Client: What is the target, and where does the binder sit?

Consultant: It is Gp157, or possibly one domain of it. The site combines an exposed strand, nearby loops and a helical stretch.

Client: Here is the target: MNVKCIRFLSAENIVADLVEETDDYITIRDAIVAMPIEDGSKVGFAPFAPLQDPNESELTIPKSMVMYITKVAPNLEEQYNSMFQRIVAPNKKIIV

And the starting 86-residue minibinder: MREEVARVLARTPSSPDPAVTASRILRAVEEVLEMRGLSEEVDFILADPQTSRYYLILTVNKGEKYRFVIKERGGRLELLELERLN

The predicted pose of the binder on its target:
Amino acid sequence: MNVKCIRFLSAENIVADLVEETDDYITIRDAIVAMPIEDGSKVGFAPFAPLQDPNESELTIPKSMVMYITKVAPNLEEQYNSMFQRIVAPNKKIIV
Amino acid sequence: MREEVARVLARTPSSPDPAVTASRILRAVEEVLEMRGLSEEVDFILADPQTSRYYLILTVNKGEKYRFVIKERGGRLELLELERLN
């Protein structure tokens, strides 16, 4: 997994697995966006694309919409990985 | 701790607003921990409407990490999983 913090020109800050990057677009997976809780005193997360088909996890974004891509804080990366770790089928193999 | 958290969550109403439900989950878990004399810090919370699940990671007593998985159904909250991570 290649977990990044991504800011879009539309002002969203997201955390996602950066699956692919070309000259023209990025492909991200399991994108989450910050959600203020407790009247803004704490930060939780929600899916960036909550209406996406549940059998799809990827989004393709034009690079022209991307302001920056940067490292995510190590604690957040660890927690993201524990939430979105890919485990395949009945033997619970971990596929990295 | 599991049974206590499950009981408090079972009497905690959810909300159509996932931010409100997340706040209520956090307060319910904090209530149990504080009644047991434990300190807590929130590390991570995720509301996932596709699966009606909330994921909460806390650090207890400045060292013990726990993951809670809570399902929302019919205005009710159910503790599905509680796992120590370290």

Consultant: Every structure and effect we discuss is a computed prediction about the interface, not a measurement.

Client: The first round is L46A with A47G. Binder L46 touches target I32, F45, A46 and F84, while binder A47 pairs backbones with target F45.

Consultant: The pair is predicted to impair binding, and no reliable pose emerges. Lost hydrophobic bulk or a floppier strand could be responsible.

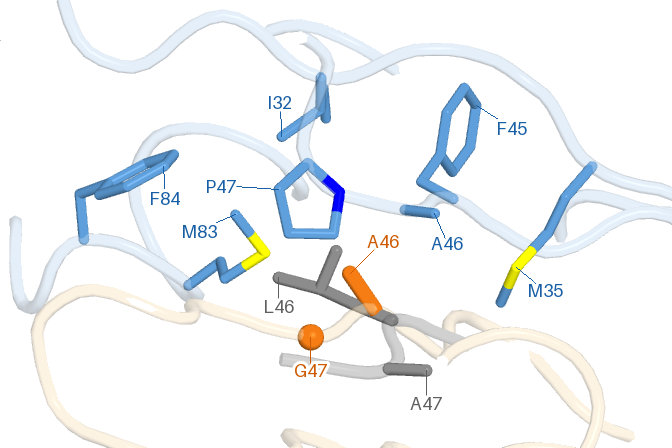
L46A and A47G near target I32, F45 and F84, with old side chains gray, new ones orange and target residues blue. These views use one predicted model apiece and draw its polar contacts as dashes; the discussion ignores those that don't recur across predictions.

Client: What about Q50L with I57H? Q50 hydrogen-bonds to the backbone of target Q52, and I57 touches target Q79.

Consultant: Predicted binding is about unchanged, so the start remains the running best. L50 meets target P54 and H57 hydrogen-bonds to target S82, perhaps just trading one contact for another.

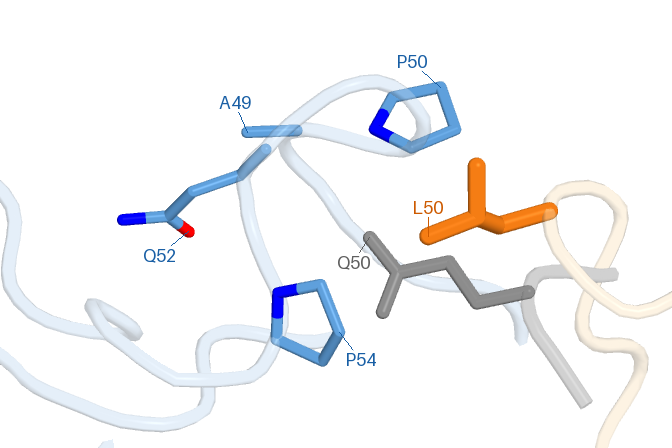
Q50L beside target P50, Q52 and P54.

Client: And E30R with R67Y? E30 lies near the like-charged target E38, and R67 grazes target S82.

Consultant: These are predicted to improve binding and become the running best. R30 forms a salt bridge with target E38, despite the nearby positive K42, and Y67 rests against target R86. Relieving repulsion plausibly helps, though either swap could be responsible.

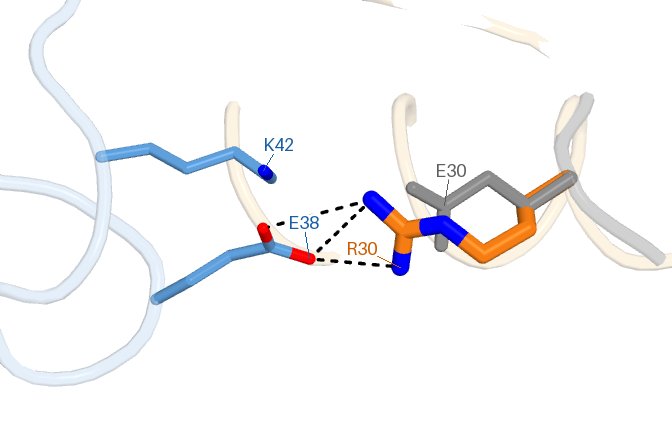
E30R with target E38 and K42.

Client: Next is D43F, where the aspartate touches target Q79.

Consultant: This swap alone is predicted to improve binding, and it is kept. F43 lies against target I37 and K42, and its backbone hydrogen-bonds to target Q79. The ring probably covers nonpolar surface that suits aspartate poorly.

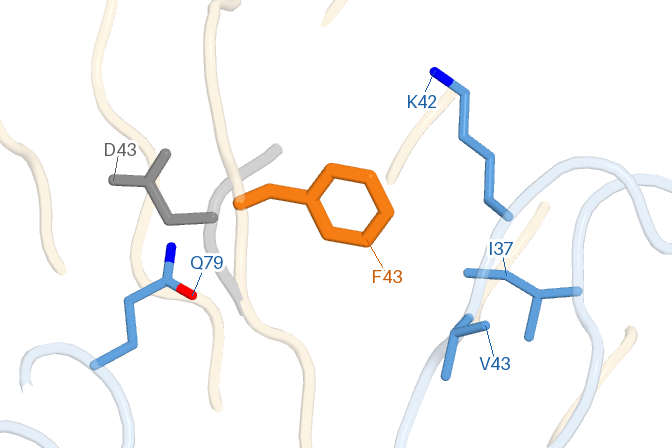
D43F among target I37, K42 and Q79.

Client: How does A22L fare? The alanine only brushes target M35 and I37.

Consultant: It is predicted to impair binding severely. L22 reaches target I37, but binder F43 loses its hold on target I37 and K42. The branched leucine may crowd out the ring.

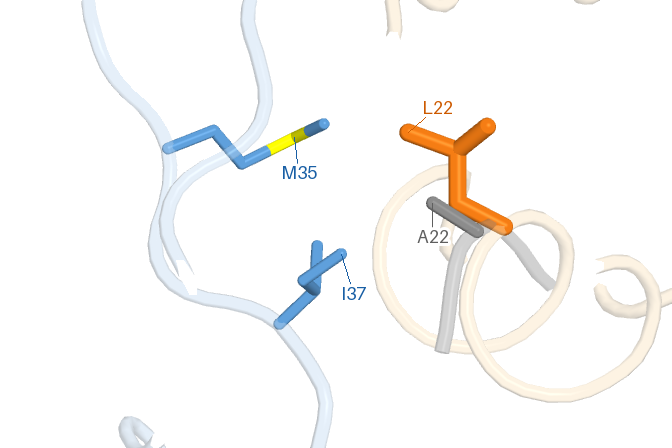
A22L beside target M35 and I37.

Client: Consider F43K with L80I. F43 covers target I37 and K42, while L80 has no lasting target contact.

Consultant: Together they are predicted to impair binding. K43 touches only target Q79, and I80 makes no stable contact either. Losing the ring is the likelier cause, though it isn't isolated.

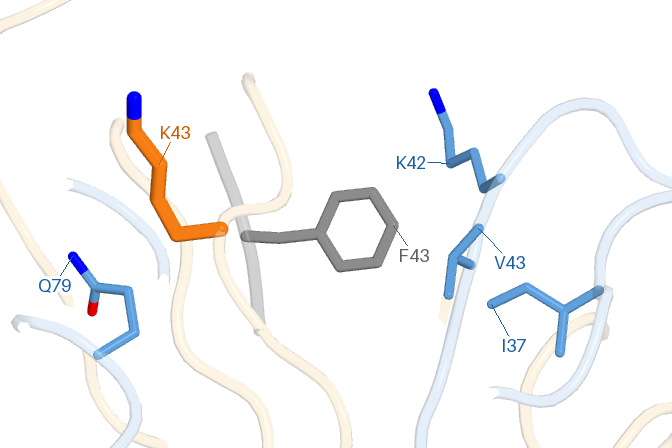
F43K near target I37, K42 and Q79.

Client: What of P49M with Q50I? P49 touches target P47, and Q50 now touches target P50 and hydrogen-bonds to its backbone.

Consultant: No real change in binding is predicted, so neither is kept. M49 finds no steady partner, while I50 meets target P50 and L51. Gain and loss may cancel.

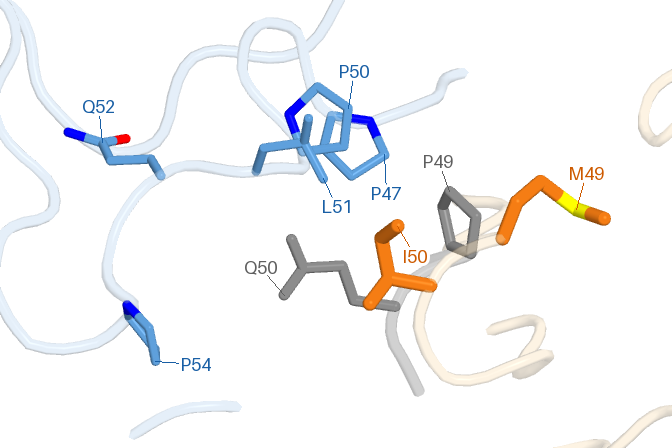
P49M and Q50I near target P47, P50 and L51.

Client: Then E40A with L46A? E40 grazes target K42, and L46 sits against target I32, F45 and A46.

Consultant: These are predicted to impair binding greatly, leaving no dependable pose. Both rounds containing L46A lose the pose, suggesting that this position needs bulk, although each includes another swap.

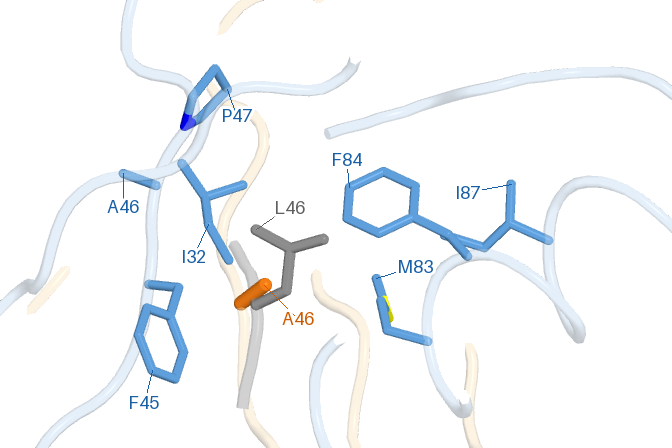
L46A facing target I32, F45 and A46.

Client: Now V42D with Q50R. V42 just brushes target N75 and Q79, and Q50 contacts target P50.

Consultant: The pair is predicted to improve binding, giving a new running best. D42 hydrogen-bonds to target N75 and Q79, whose amides suit a carboxylate, and R50 lies along target P50 and P54. This round cannot divide the credit.

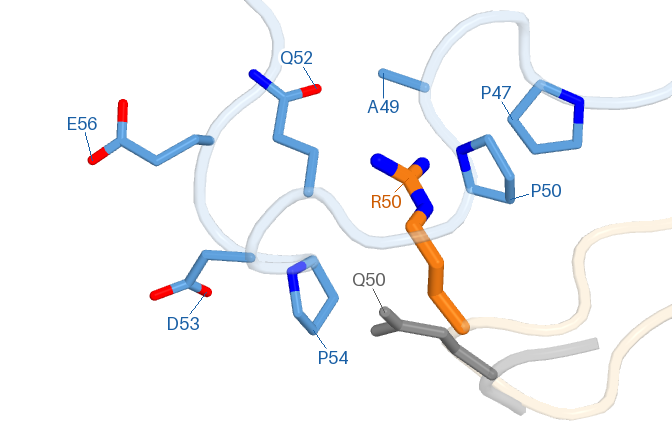
Q50R beside target P47, P50 and P54.

Client: What happens with A47L and I57K? A47 pairs backbones with target F45, and I57 now touches target S82 and M83.

Consultant: Binding is predicted to be impaired. L47 keeps the pairing, and K57 keeps both neighbours while hydrogen-bonding to target S82. These contacts don't explain the decline.

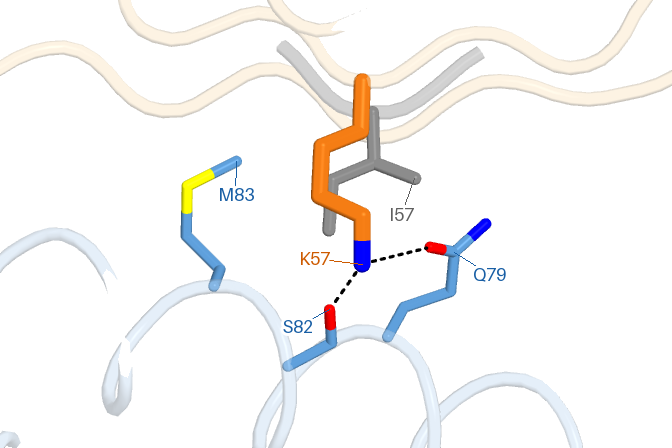
I57K with target Q79, S82 and M83.

Client: And F43E with Y67L? F43 covers target I37 and K42, and Y67 leans on target R86.

Consultant: This combination is predicted to impair binding. E43 gains a salt bridge with target K42 but leaves I37, while L67 still touches target R86. Charge seems a poor substitute for nonpolar cover, though losing the tyrosine may also matter.

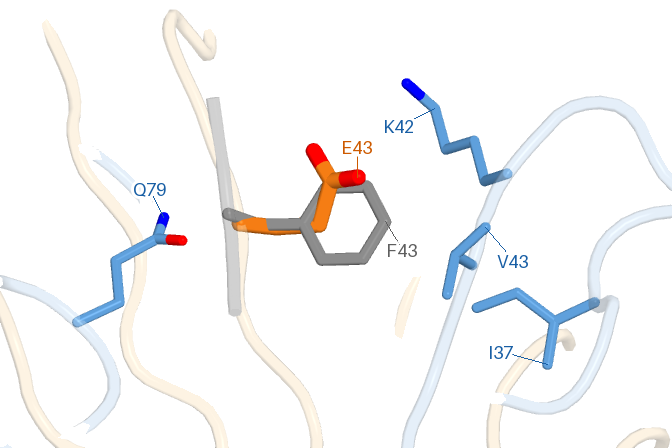
F43E near target I37, K42 and Q79.

Client: How about L46F with Y67F? L46 touches target I32, F45, A46 and F84, and Y67 touches target R86.

Consultant: They are predicted to improve binding, and both join the running best. F46 keeps the leucine's partners and adds target P47 and I87, while F67 stays against target R86. Fuller filling of the hydrophobic patch is a likely reason, but neither swap is tested alone.

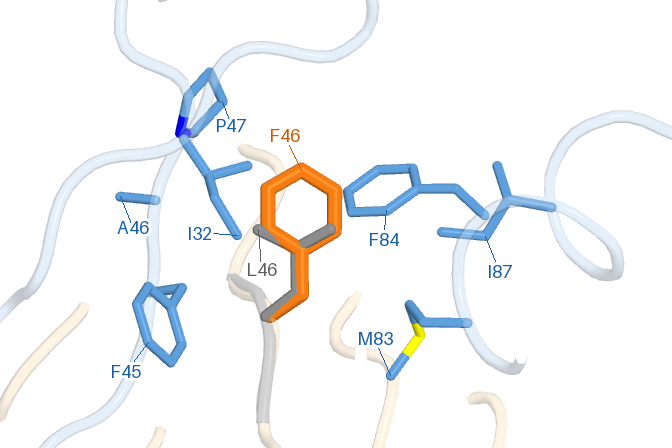
L46F among target I32, F45, P47, F84 and I87.

Client: The next round is A19R. The alanine touches target M35.

Consultant: Predicted binding holds about level, so the alanine stays. R19 reaches target M35 and P36, but binder P18 loses M35, possibly offsetting the gain.

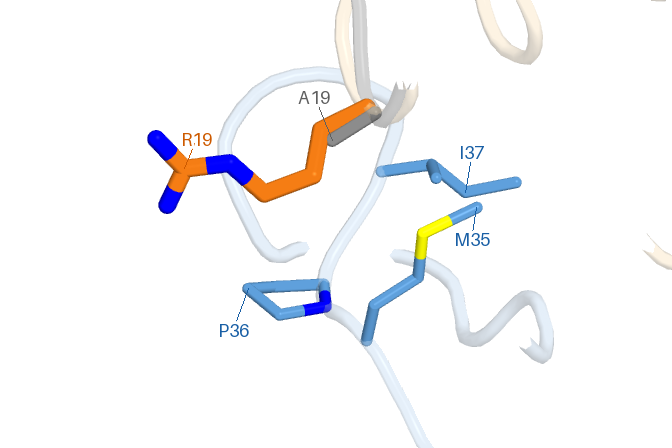
A19R beside target M35 and P36.

Client: And A19W, replacing that same alanine against target M35?

Consultant: Tryptophan is predicted to impair binding. It spreads over target M35, I37, G44, F45 and A46, yet binder P18, S23 and F43 each give up a contact. A rigid ring may displace neighbours more than flexible arginine does.

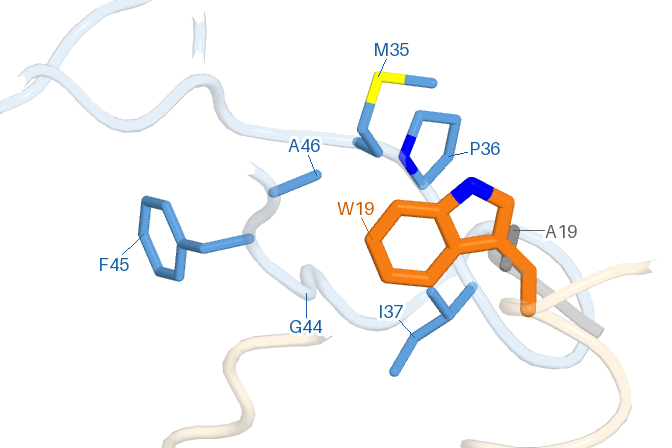
A19W near target M35, I37 and F45.

Client: What about A22M with F67Y? A22 skims target M35 and I37, and F67 rests on target R86.

Consultant: Binding is predicted to stay much the same, and neither is retained. M22 meets target M35, I37 and G44, and Y67 keeps target R86. Unbranched methionine may fit where leucine crowds, since binder F43 keeps its side-chain contacts.

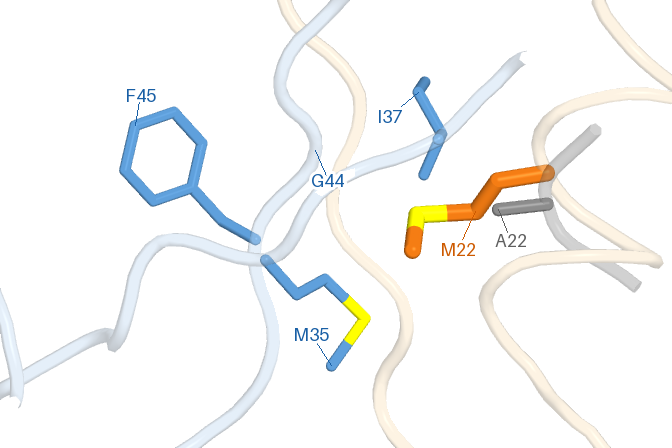
A22M beside target M35, I37 and G44.

Client: Then L56I, where the leucine hardly reaches target M83?

Consultant: The prediction is essentially unchanged binding, so L56 stays. Isoleucine also just grazes target M83, so this position probably contributes little directly.

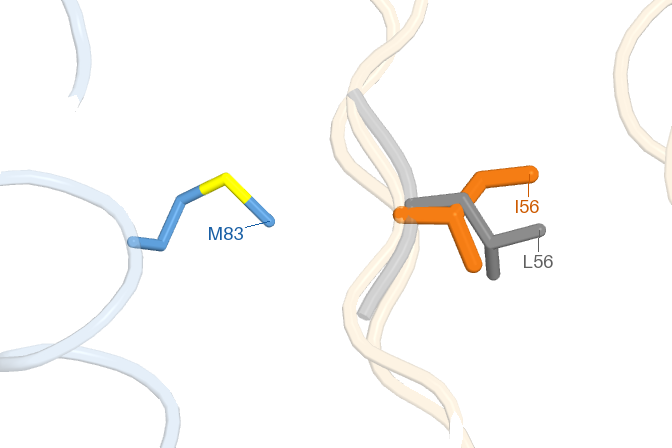
L56I near target M83.

Client: And R50Q? The arginine currently lies against target P47 and P50.

Consultant: Restoring glutamine is predicted to impair binding. Q50 hydrogen-bonds to the backbone of target P50 and Q52, but the proline packing goes, and binder F46 loses target F84. This isolates a benefit of arginine, perhaps its long reach across the prolines.

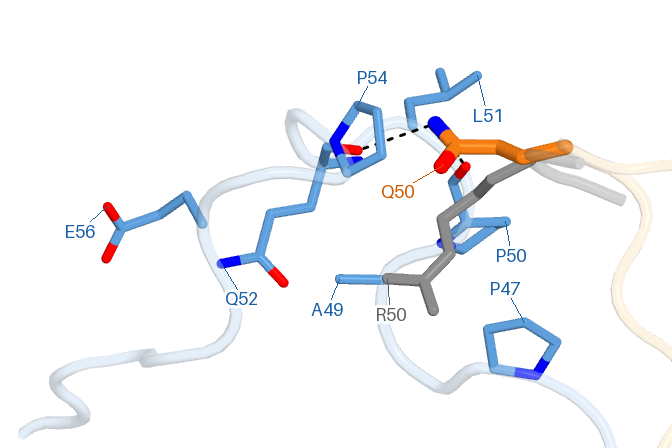
R50Q with target P47, P50 and Q52.

Client: Which design is best overall?

Consultant: The one carrying E30R, V42D, D43F, L46F, Q50R and R67F. It has a confidently modelled interface and is predicted to improve binding greatly over the start.

Its sequence is: MREEVARVLARTPSSPDPAVTASRILRAVREVLEMRGLSEEDFFIFADPRTSRYYLILTVNKGEKYFFVIKERGGRLELLELERLN

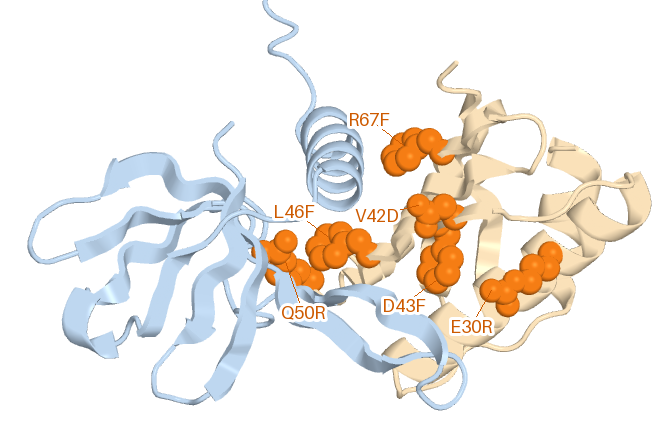
The final complex, with the target pale blue, the binder pale orange and side chains that differ from the start as orange spheres.

Client: So what does this target want from a binder?

Consultant: The predictions favor a binder strand whose I45 and A47 pair backbones with target F45, flanked by large hydrophobic side chains. Binder F43 covers target I37 and K42, while binder F44 and F46 fill the patch around target I32, F45, M83 and F84.

Around that core they favor arginine at binder position 50, against the target's prolines. With less certainty, since these swaps come paired, they favor a positive charge at binder 30 facing target E38, a hydrogen-bond acceptor at binder 42 for target N75 and Q79, and an aromatic ring at binder 67 against target R86.

On the binder, they argue against alanine at 46, charge at 43, leucine at 22 and tryptophan at 19. Added contacts appear to help little when they displace existing ones.